# Designing a minibinder for a bacterial cytochrome c

An arginine near the end of a helix is the landmark of this site on cytochrome c from a Xanthomonadales bacterium. In the starting design, a 92-residue minibinder with four helices, acidic side chains gather around its positive charge.

Target sequence: MPLISPFRLRAQRLGLVAALLLASTSLAAQSVRPDQAIEYRQSVYQVILWNFQPLGAMARGRIPFDRTTFRRHAQRLANLSGHLLEGFPEGSDSGAETAAKAEIWENWADFESKMNDFRKASRELAVASRTEDFEALKTRFGAVGGTCKACHDSYKID

Starting binder sequence: MLSPARERALRRFFRAYRRFKRRARETGDLREAARRFRRARARIRRDRGRRASRSIRRSTRILDELEDIYVADGDYDDEDIELFLILLDLFL

Backbone model:
């Protein structure tokens, strides 16, 4: 009488494969500590600010407009805008000092939509900075600022 | 991991920051609102001794820099106030 049937051995192997696949999925999802994610996104915000502040100063007449300088900052801003979402993994509402609300992870689709608005407006500003006149660039900068405010009003601790 | 004491200081800081933003928007007097925010931050720092949060320390420097750009001459409008607040939100 066989102690182990071929059918039971195949079922055991399929169970092991399923467990390995589930473990692989879990391992792939486990990549960043919350305090590291907080430091990452805060660092990206600082580089965004480094480029956003001169654009704002030109747009508000605090320093003279210079197209070459404006383009450089607008291009950097557009590139940086694509690096924020990965800094918001689940669980990173705590672990270090953060201004991010827990509502981000409760309303992820809306948060992602607002982030994509920022990315789109930043890309449009960068494209416009090549050829559009300064009055048009001020309007497009205002649109970028509006996307920042909309997200901060919803998802920054106040 | 934040200690309970640091969490309380952080909450006090952001409550003071919320009052600052509201006051600046409602009154249009960004210079006076910023002075009140400085006093609130100084009180939180004093109550915590040398364990002031990173947000409290960073906000002092950036507030001074932005005031020099937008507030020092006294000639600013609501658009300048909103931009000022966006810039602070990016730092904090």
């Amino acid at each position: 009488m066989p102690l182990i049937s071929p059918f039971r051995l195949r079922a055991q192997r399929l169970g092991l494969v399923a467990a390995l696949l589930l473990a692989s999925t879990s391992l792939a999802a486990q990549s960043v500590r919350p305090d590291q994610a907080i430091e990452y996104r805060q660092s990206v915000y600082q580089v965004i600010l480094w480029n956003f502040q001169p654009l704002g100063a030109m747009a508000r007449g605090r320093i003279p407009f210079d197209r070459t300088t404006f383009r450089r900052h607008a291009q950097r801003l557009a590139n940086l805008s694509g690096h924020l979402l990965e800094g918001f993994p689940e669980g990173s509402d705590s672990g270090a000092e953060t201004a991010a609300k827990a509502e981000i992870w409760e309303n992820w689709a809306d948060f992602e939509s607002k982030m994509n608005d920022f990315r789109k407006a930043s890309r449009e500003l960068a494209v416009a900075s090549r050829t559009e006149d300064f009055e048009a660039l001020k309007t497009r900068f205002g649109a970028v600022g509006g996307t920042c405010k909309a997200c901060h009003d919803s998802y920054k601790i106040d | 991991m934040l200690s309970p004491a640091r969490e309380r200081a952080l909450r006090r800081f952001f409550r003071a920051y919320r009052r600052f933003k509201r006051r600046a928007r409602e009154t249009g007097d960004l210079r006076e609102a910023a002075r009140r925010f400085r006093r609130a931050r100084a009180r939180i720092r004093r109550d915590r001794g040398r364990r002031a949060s990173r947000s409290i320390r960073r906000s002092t420097r950036i507030l001074d820099e932005l005031e020099d750009i937008y507030v020092a001459d006294g000639d600013y409008d609501d658009e300048d106030i909103e931009l000022f607040l966006i810039l602070l939100d990016l730092f904090l």

That arginine is the target's R60, with R62 in the loop just beyond it. The binder's fourth helix lies across a hydrophobic patch that includes target L49, F52 and F141, while its first helix reaches the target loops around E97 and I157. Every structure here, and every gain, loss or lack of change, is computed rather than measured.

Step 1. D77W is predicted to be very harmful relative to the starting design. Binder D77, in the loop before helix 4, forms a salt bridge with target R60. Tryptophan removes the charge and adds a bulky ring, and the binder can no longer be placed on the target with confidence. Either change could be responsible. The starting design remains the running best.

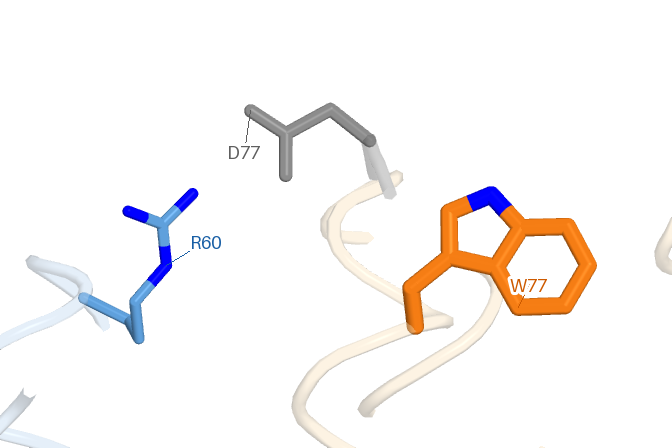
D77W is laid onto the earlier design's pose, with the old side chain in gray, the new one in orange and target R60 in blue. Each close-up shows one of several predicted models, with close polar atoms joined by dashes; the text follows the consensus of the predictions, so the two can differ.

Step 2. L87E is predicted to be helpful. On binder helix 4, the leucine rests against target L49, F52 and Q53. Glutamate keeps those contacts and adds a hydrogen bond to Q53, probably because its methylene groups can still cover the patch while its polar tip reaches the amide. Elsewhere, binder S53 now touches target E97, binder I69 reaches target Q53, and binder I86 meets target C148. L87E is carried forward in the new running best.

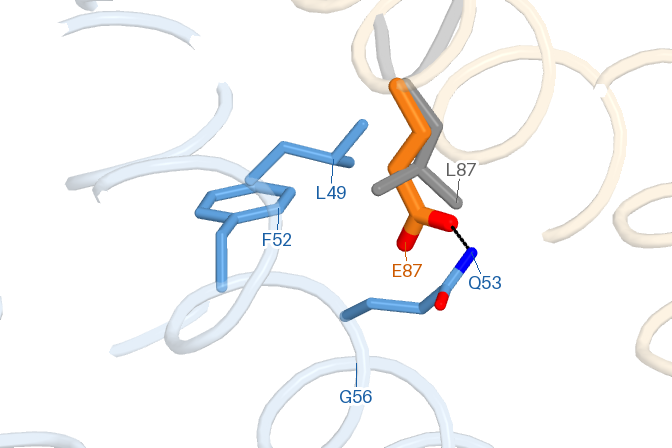
L87E is shown with target L49, F52, Q53 and G56.

Step 3. For Y70F, the prediction is a very harmful effect. Binder Y70, on helix 3, lies against target R60 and R62. Phenylalanine keeps the ring and loses only the hydroxyl, yet no reliable binding arrangement emerges. The hydroxyl may suit these charged surroundings, but the contacts do not explain so large a loss. Tyrosine stays.

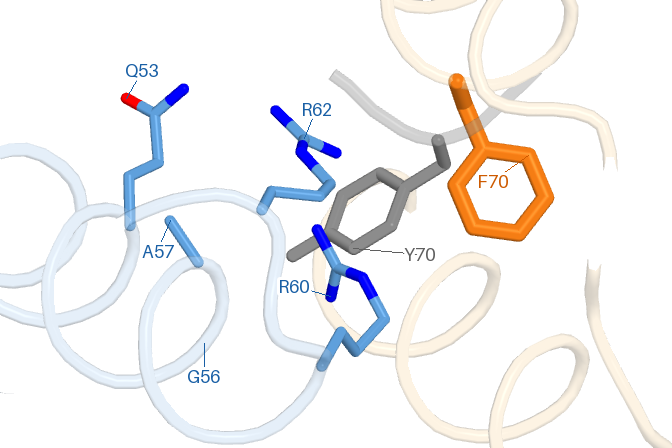
Y70F appears among target Q53, G56, A57, R60 and R62.

Step 4. S55R is predicted to be strongly harmful. In the running best, this serine on binder helix 3 only grazes target E97. An arginine might seem a natural partner for that glutamate, but it leaves the binder's position uncertain. Perhaps there is room only for a small side chain so near the target loop. The edit is dropped.

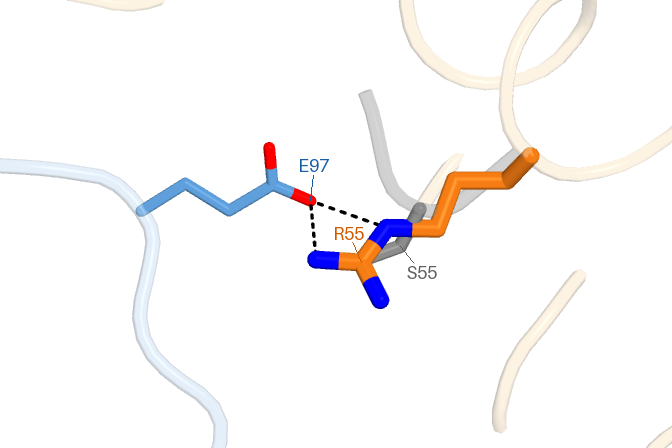
S55R is shown beside target E97.

Step 5. F14M comes out as very harmful in the prediction. From binder helix 1, F14 nestles against target A99 and I157. Methionine is also hydrophobic, but the variant has no dependable fit to the target. A flexible chain may be a poor substitute for a flat, rigid ring, and the running best keeps phenylalanine.

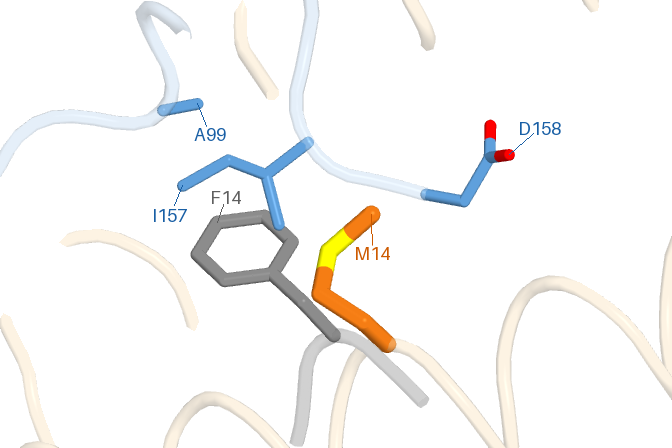
F14M is drawn with target A99, I157 and D158.

Step 6. R18K is predicted to be highly harmful. Binder R18, also on helix 1, contacts target D158 and hydrogen-bonds to its backbone. Lysine preserves the charge, yet the modelled complex becomes unreliable. This suggests that arginine's longer reach or broad guanidinium group matters, and R18 is retained.

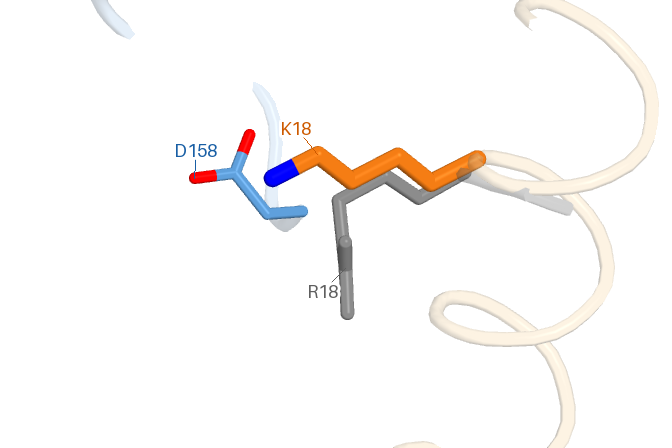
R18K appears next to target D158.

Step 7. With F14L, the predicted effect is again very harmful. Leucine replaces the binder ring that sits against target A99 and I157, and no trustworthy placement results. Since both leucine and methionine fall short, hydrophobicity alone seems insufficient without phenylalanine's size or shape. The running best is unchanged.

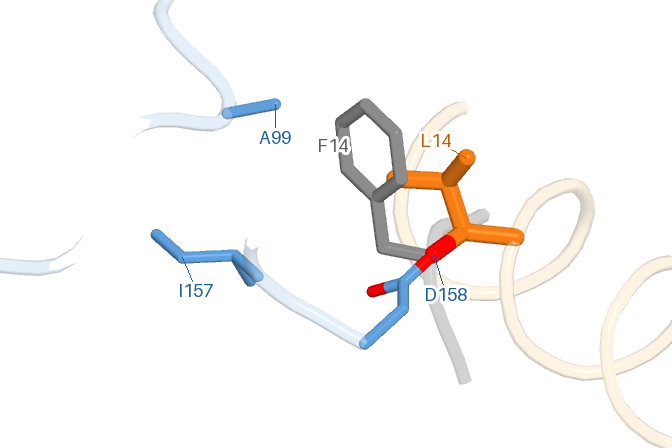
F14L is shown with target A99, I157 and D158.

Step 8. R41M is predicted to be harmless, with no real gain either. The position lies on binder helix 2, where neither arginine nor methionine makes lasting contact with the target, which probably explains the tolerance. The contact between binder S53 and target E97 disappears at no evident cost. The edit is not carried forward.

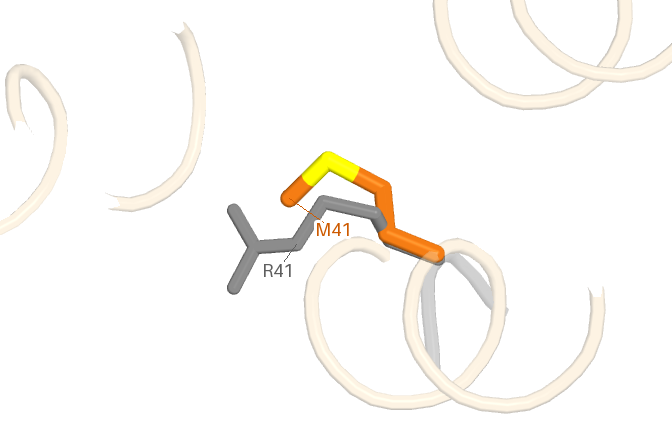
R41M is shown with no target residue close enough to draw.

Step 9. The prediction for I69M is that it is severely harmful. On binder helix 3, I69 fits against target Q53 and R62. With methionine, it is unclear where the binder sits. Isoleucine's compact, branched shape may fill this spot in a way that a longer, more mobile chain cannot. Isoleucine stays.

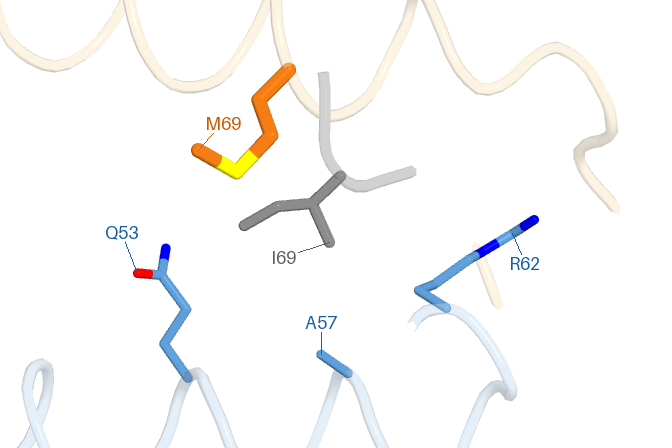
I69M is laid onto the earlier design's pose, near target Q53, A57 and R62.

Step 10. F91I is predicted to be very helpful. Near the end of binder helix 4, F91 touches target Q46 and L49, and its backbone hydrogen-bonds to Q46. Isoleucine keeps both neighbors but loses that bond. Also gone are binder S53's contact with target E97 and binder D89's hydrogen bond to target H152. These losses do not explain the gain, though a smaller side chain may let the helix settle more comfortably. The running best now carries L87E+F91I.

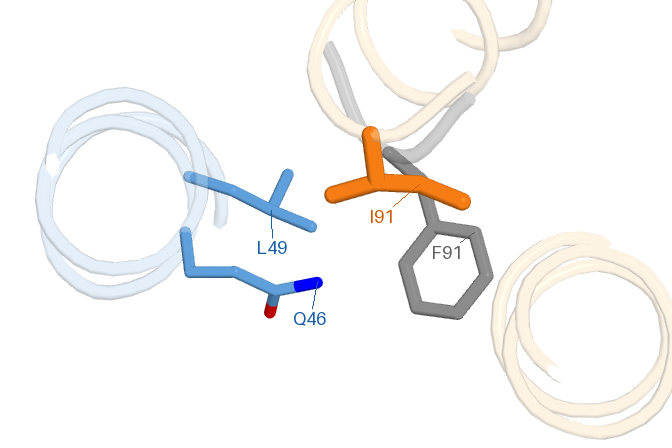
F91I is drawn with target Q46 and L49.

Step 11. I86R is predicted to be very harmful against this new running best. Binder I86, on helix 4, sits against target F52, G145, C148 and K149. The arginine variant cannot be positioned reliably. A long, positive side chain is probably ill suited to a close, largely nonpolar contact beside a lysine. The edit is discarded.

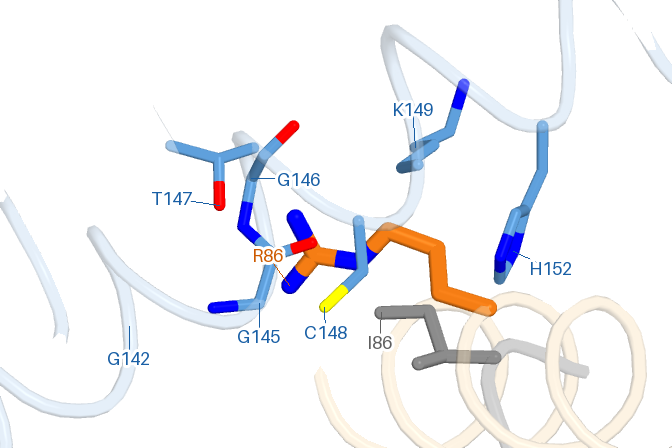
I86R is laid onto the earlier design's pose, with target residues including G145, C148, K149 and H152.

Step 12. Y70F, now made alongside L87E+F91I, is once more predicted to be very harmful. Here binder Y70 leans on target R60 and uses its own backbone to hydrogen-bond with target R62. Phenylalanine could in principle do both, yet the complex is again uncertain. The repeat points to a role for the hydroxyl that the contacts do not reveal, and tyrosine is kept.

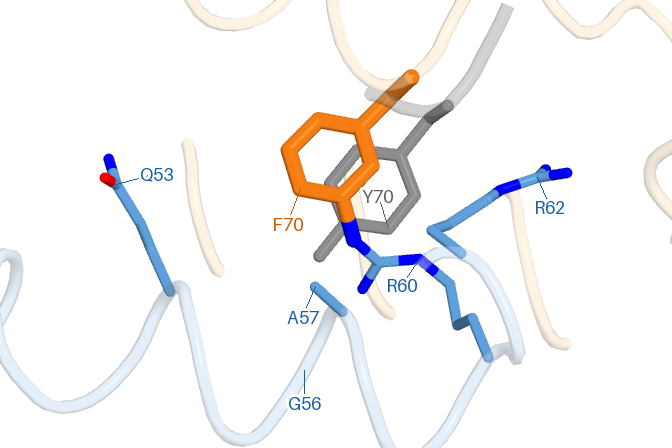
Y70F is shown with target Q53, G56, A57, R60 and R62.

Step 13. Y17N is harmless in the prediction, leaving the design about level with the running best. Neither side chain at this position on binder helix 1 steadily engages the target, which may be why so large a chemical change is tolerated. Binder I62 loses its contact with target L49 without apparent penalty. The edit is not adopted.

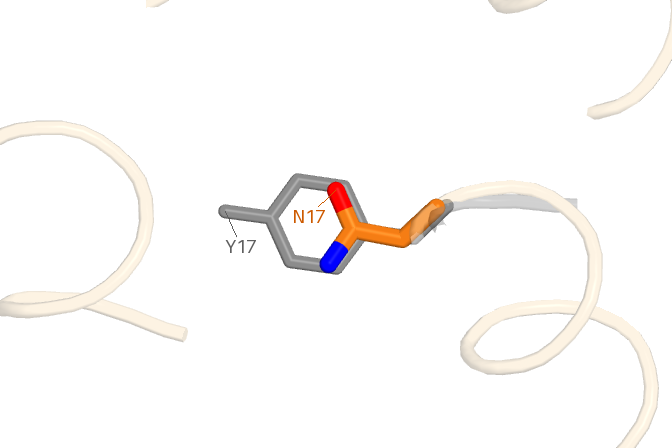
Y17N appears with no target residue near enough to be drawn.

Step 14. L66R is predicted to be strongly harmful. The leucine on binder helix 3 only brushes target Q53, whereas arginine presses against it, and binder L83 gains a contact with target G56. However, binder I69 loses its contact with Q53, and binder Y70 loses its backbone hydrogen bond to target R62. The larger side chain seems to gain its contact by displacing more useful ones. Leucine remains.

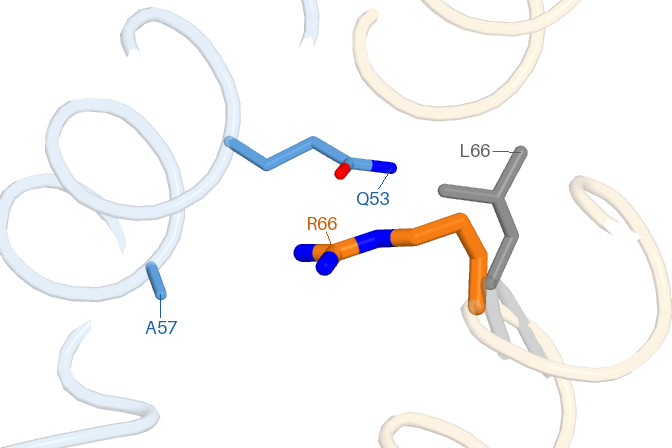
L66R is drawn beside target Q53 and A57.

Step 15. For D77E, the computed effect is very harmful. The binder's aspartate forms a salt bridge with target R60, but glutamate, despite its identical charge, holds no stable contact with the target. Binder D80 also loses its salt bridge to target R62, while target Q53 loses its contact with binder I69 and its hydrogen bond to binder E87. Together with D77W, this suggests that the loop needs a side chain that is both short and acidic. The edit is dropped.

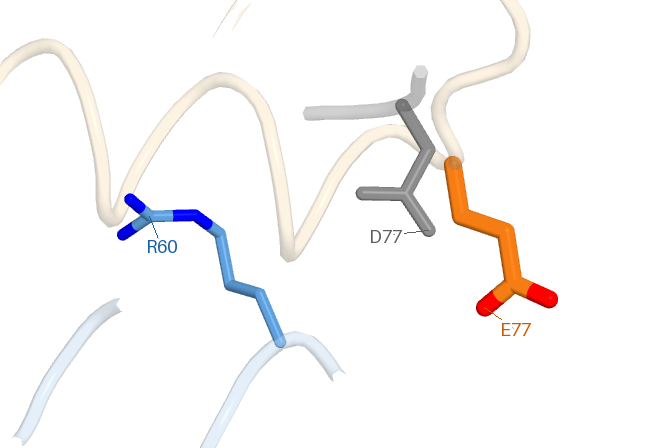
D77E is shown with target R60.

The best design overall carries L87E+F91I. It is predicted to be far better than the start, and its interface is modelled with confidence.

Final binder sequence: MLSPARERALRRFFRAYRRFKRRARETGDLREAARRFRRARARIRRDRGRRASRSIRRSTRILDELEDIYVADGDYDDEDIELFLIELDLIL

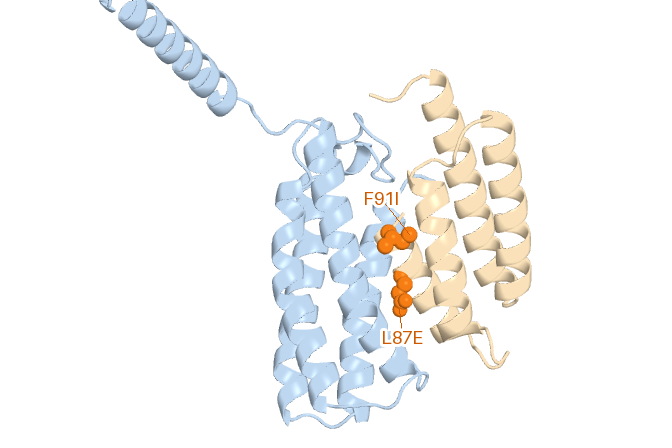
The final complex shows the target in pale blue and the binder in pale orange, with the side chains changed by L87E+F91I as orange spheres.

The predictions favor a binder whose fourth helix covers the target's L49 and F52 patch with aliphatic side chains, here L83, I86, L90 and I91. Isoleucine is preferred to phenylalanine at binder position 91. At position 87, the preference is for a glutamate that can both lie on the patch and hydrogen-bond to target Q53.

Around target R60 and R62, the modelled interface uses the binder's acidic D73, D77, E79 and D80, supported by branched I69 and by Y70 with its hydroxyl intact. Of these acids only D77 is tested, and aspartate is favored there. Toward target A99, I157 and D158, the predictions favor phenylalanine at binder position 14 and arginine at 18.

They disfavor arginine at binder positions 55, 66 and 86, and even conservative replacements at 14, 18, 69, 70 and 77. Binder positions 17 and 41, which make no lasting target contact, tolerate the edits tried but offer no predicted gain. At the interface, this target appears to ask for the length and shape of a side chain as much as for its charge or hydrophobicity.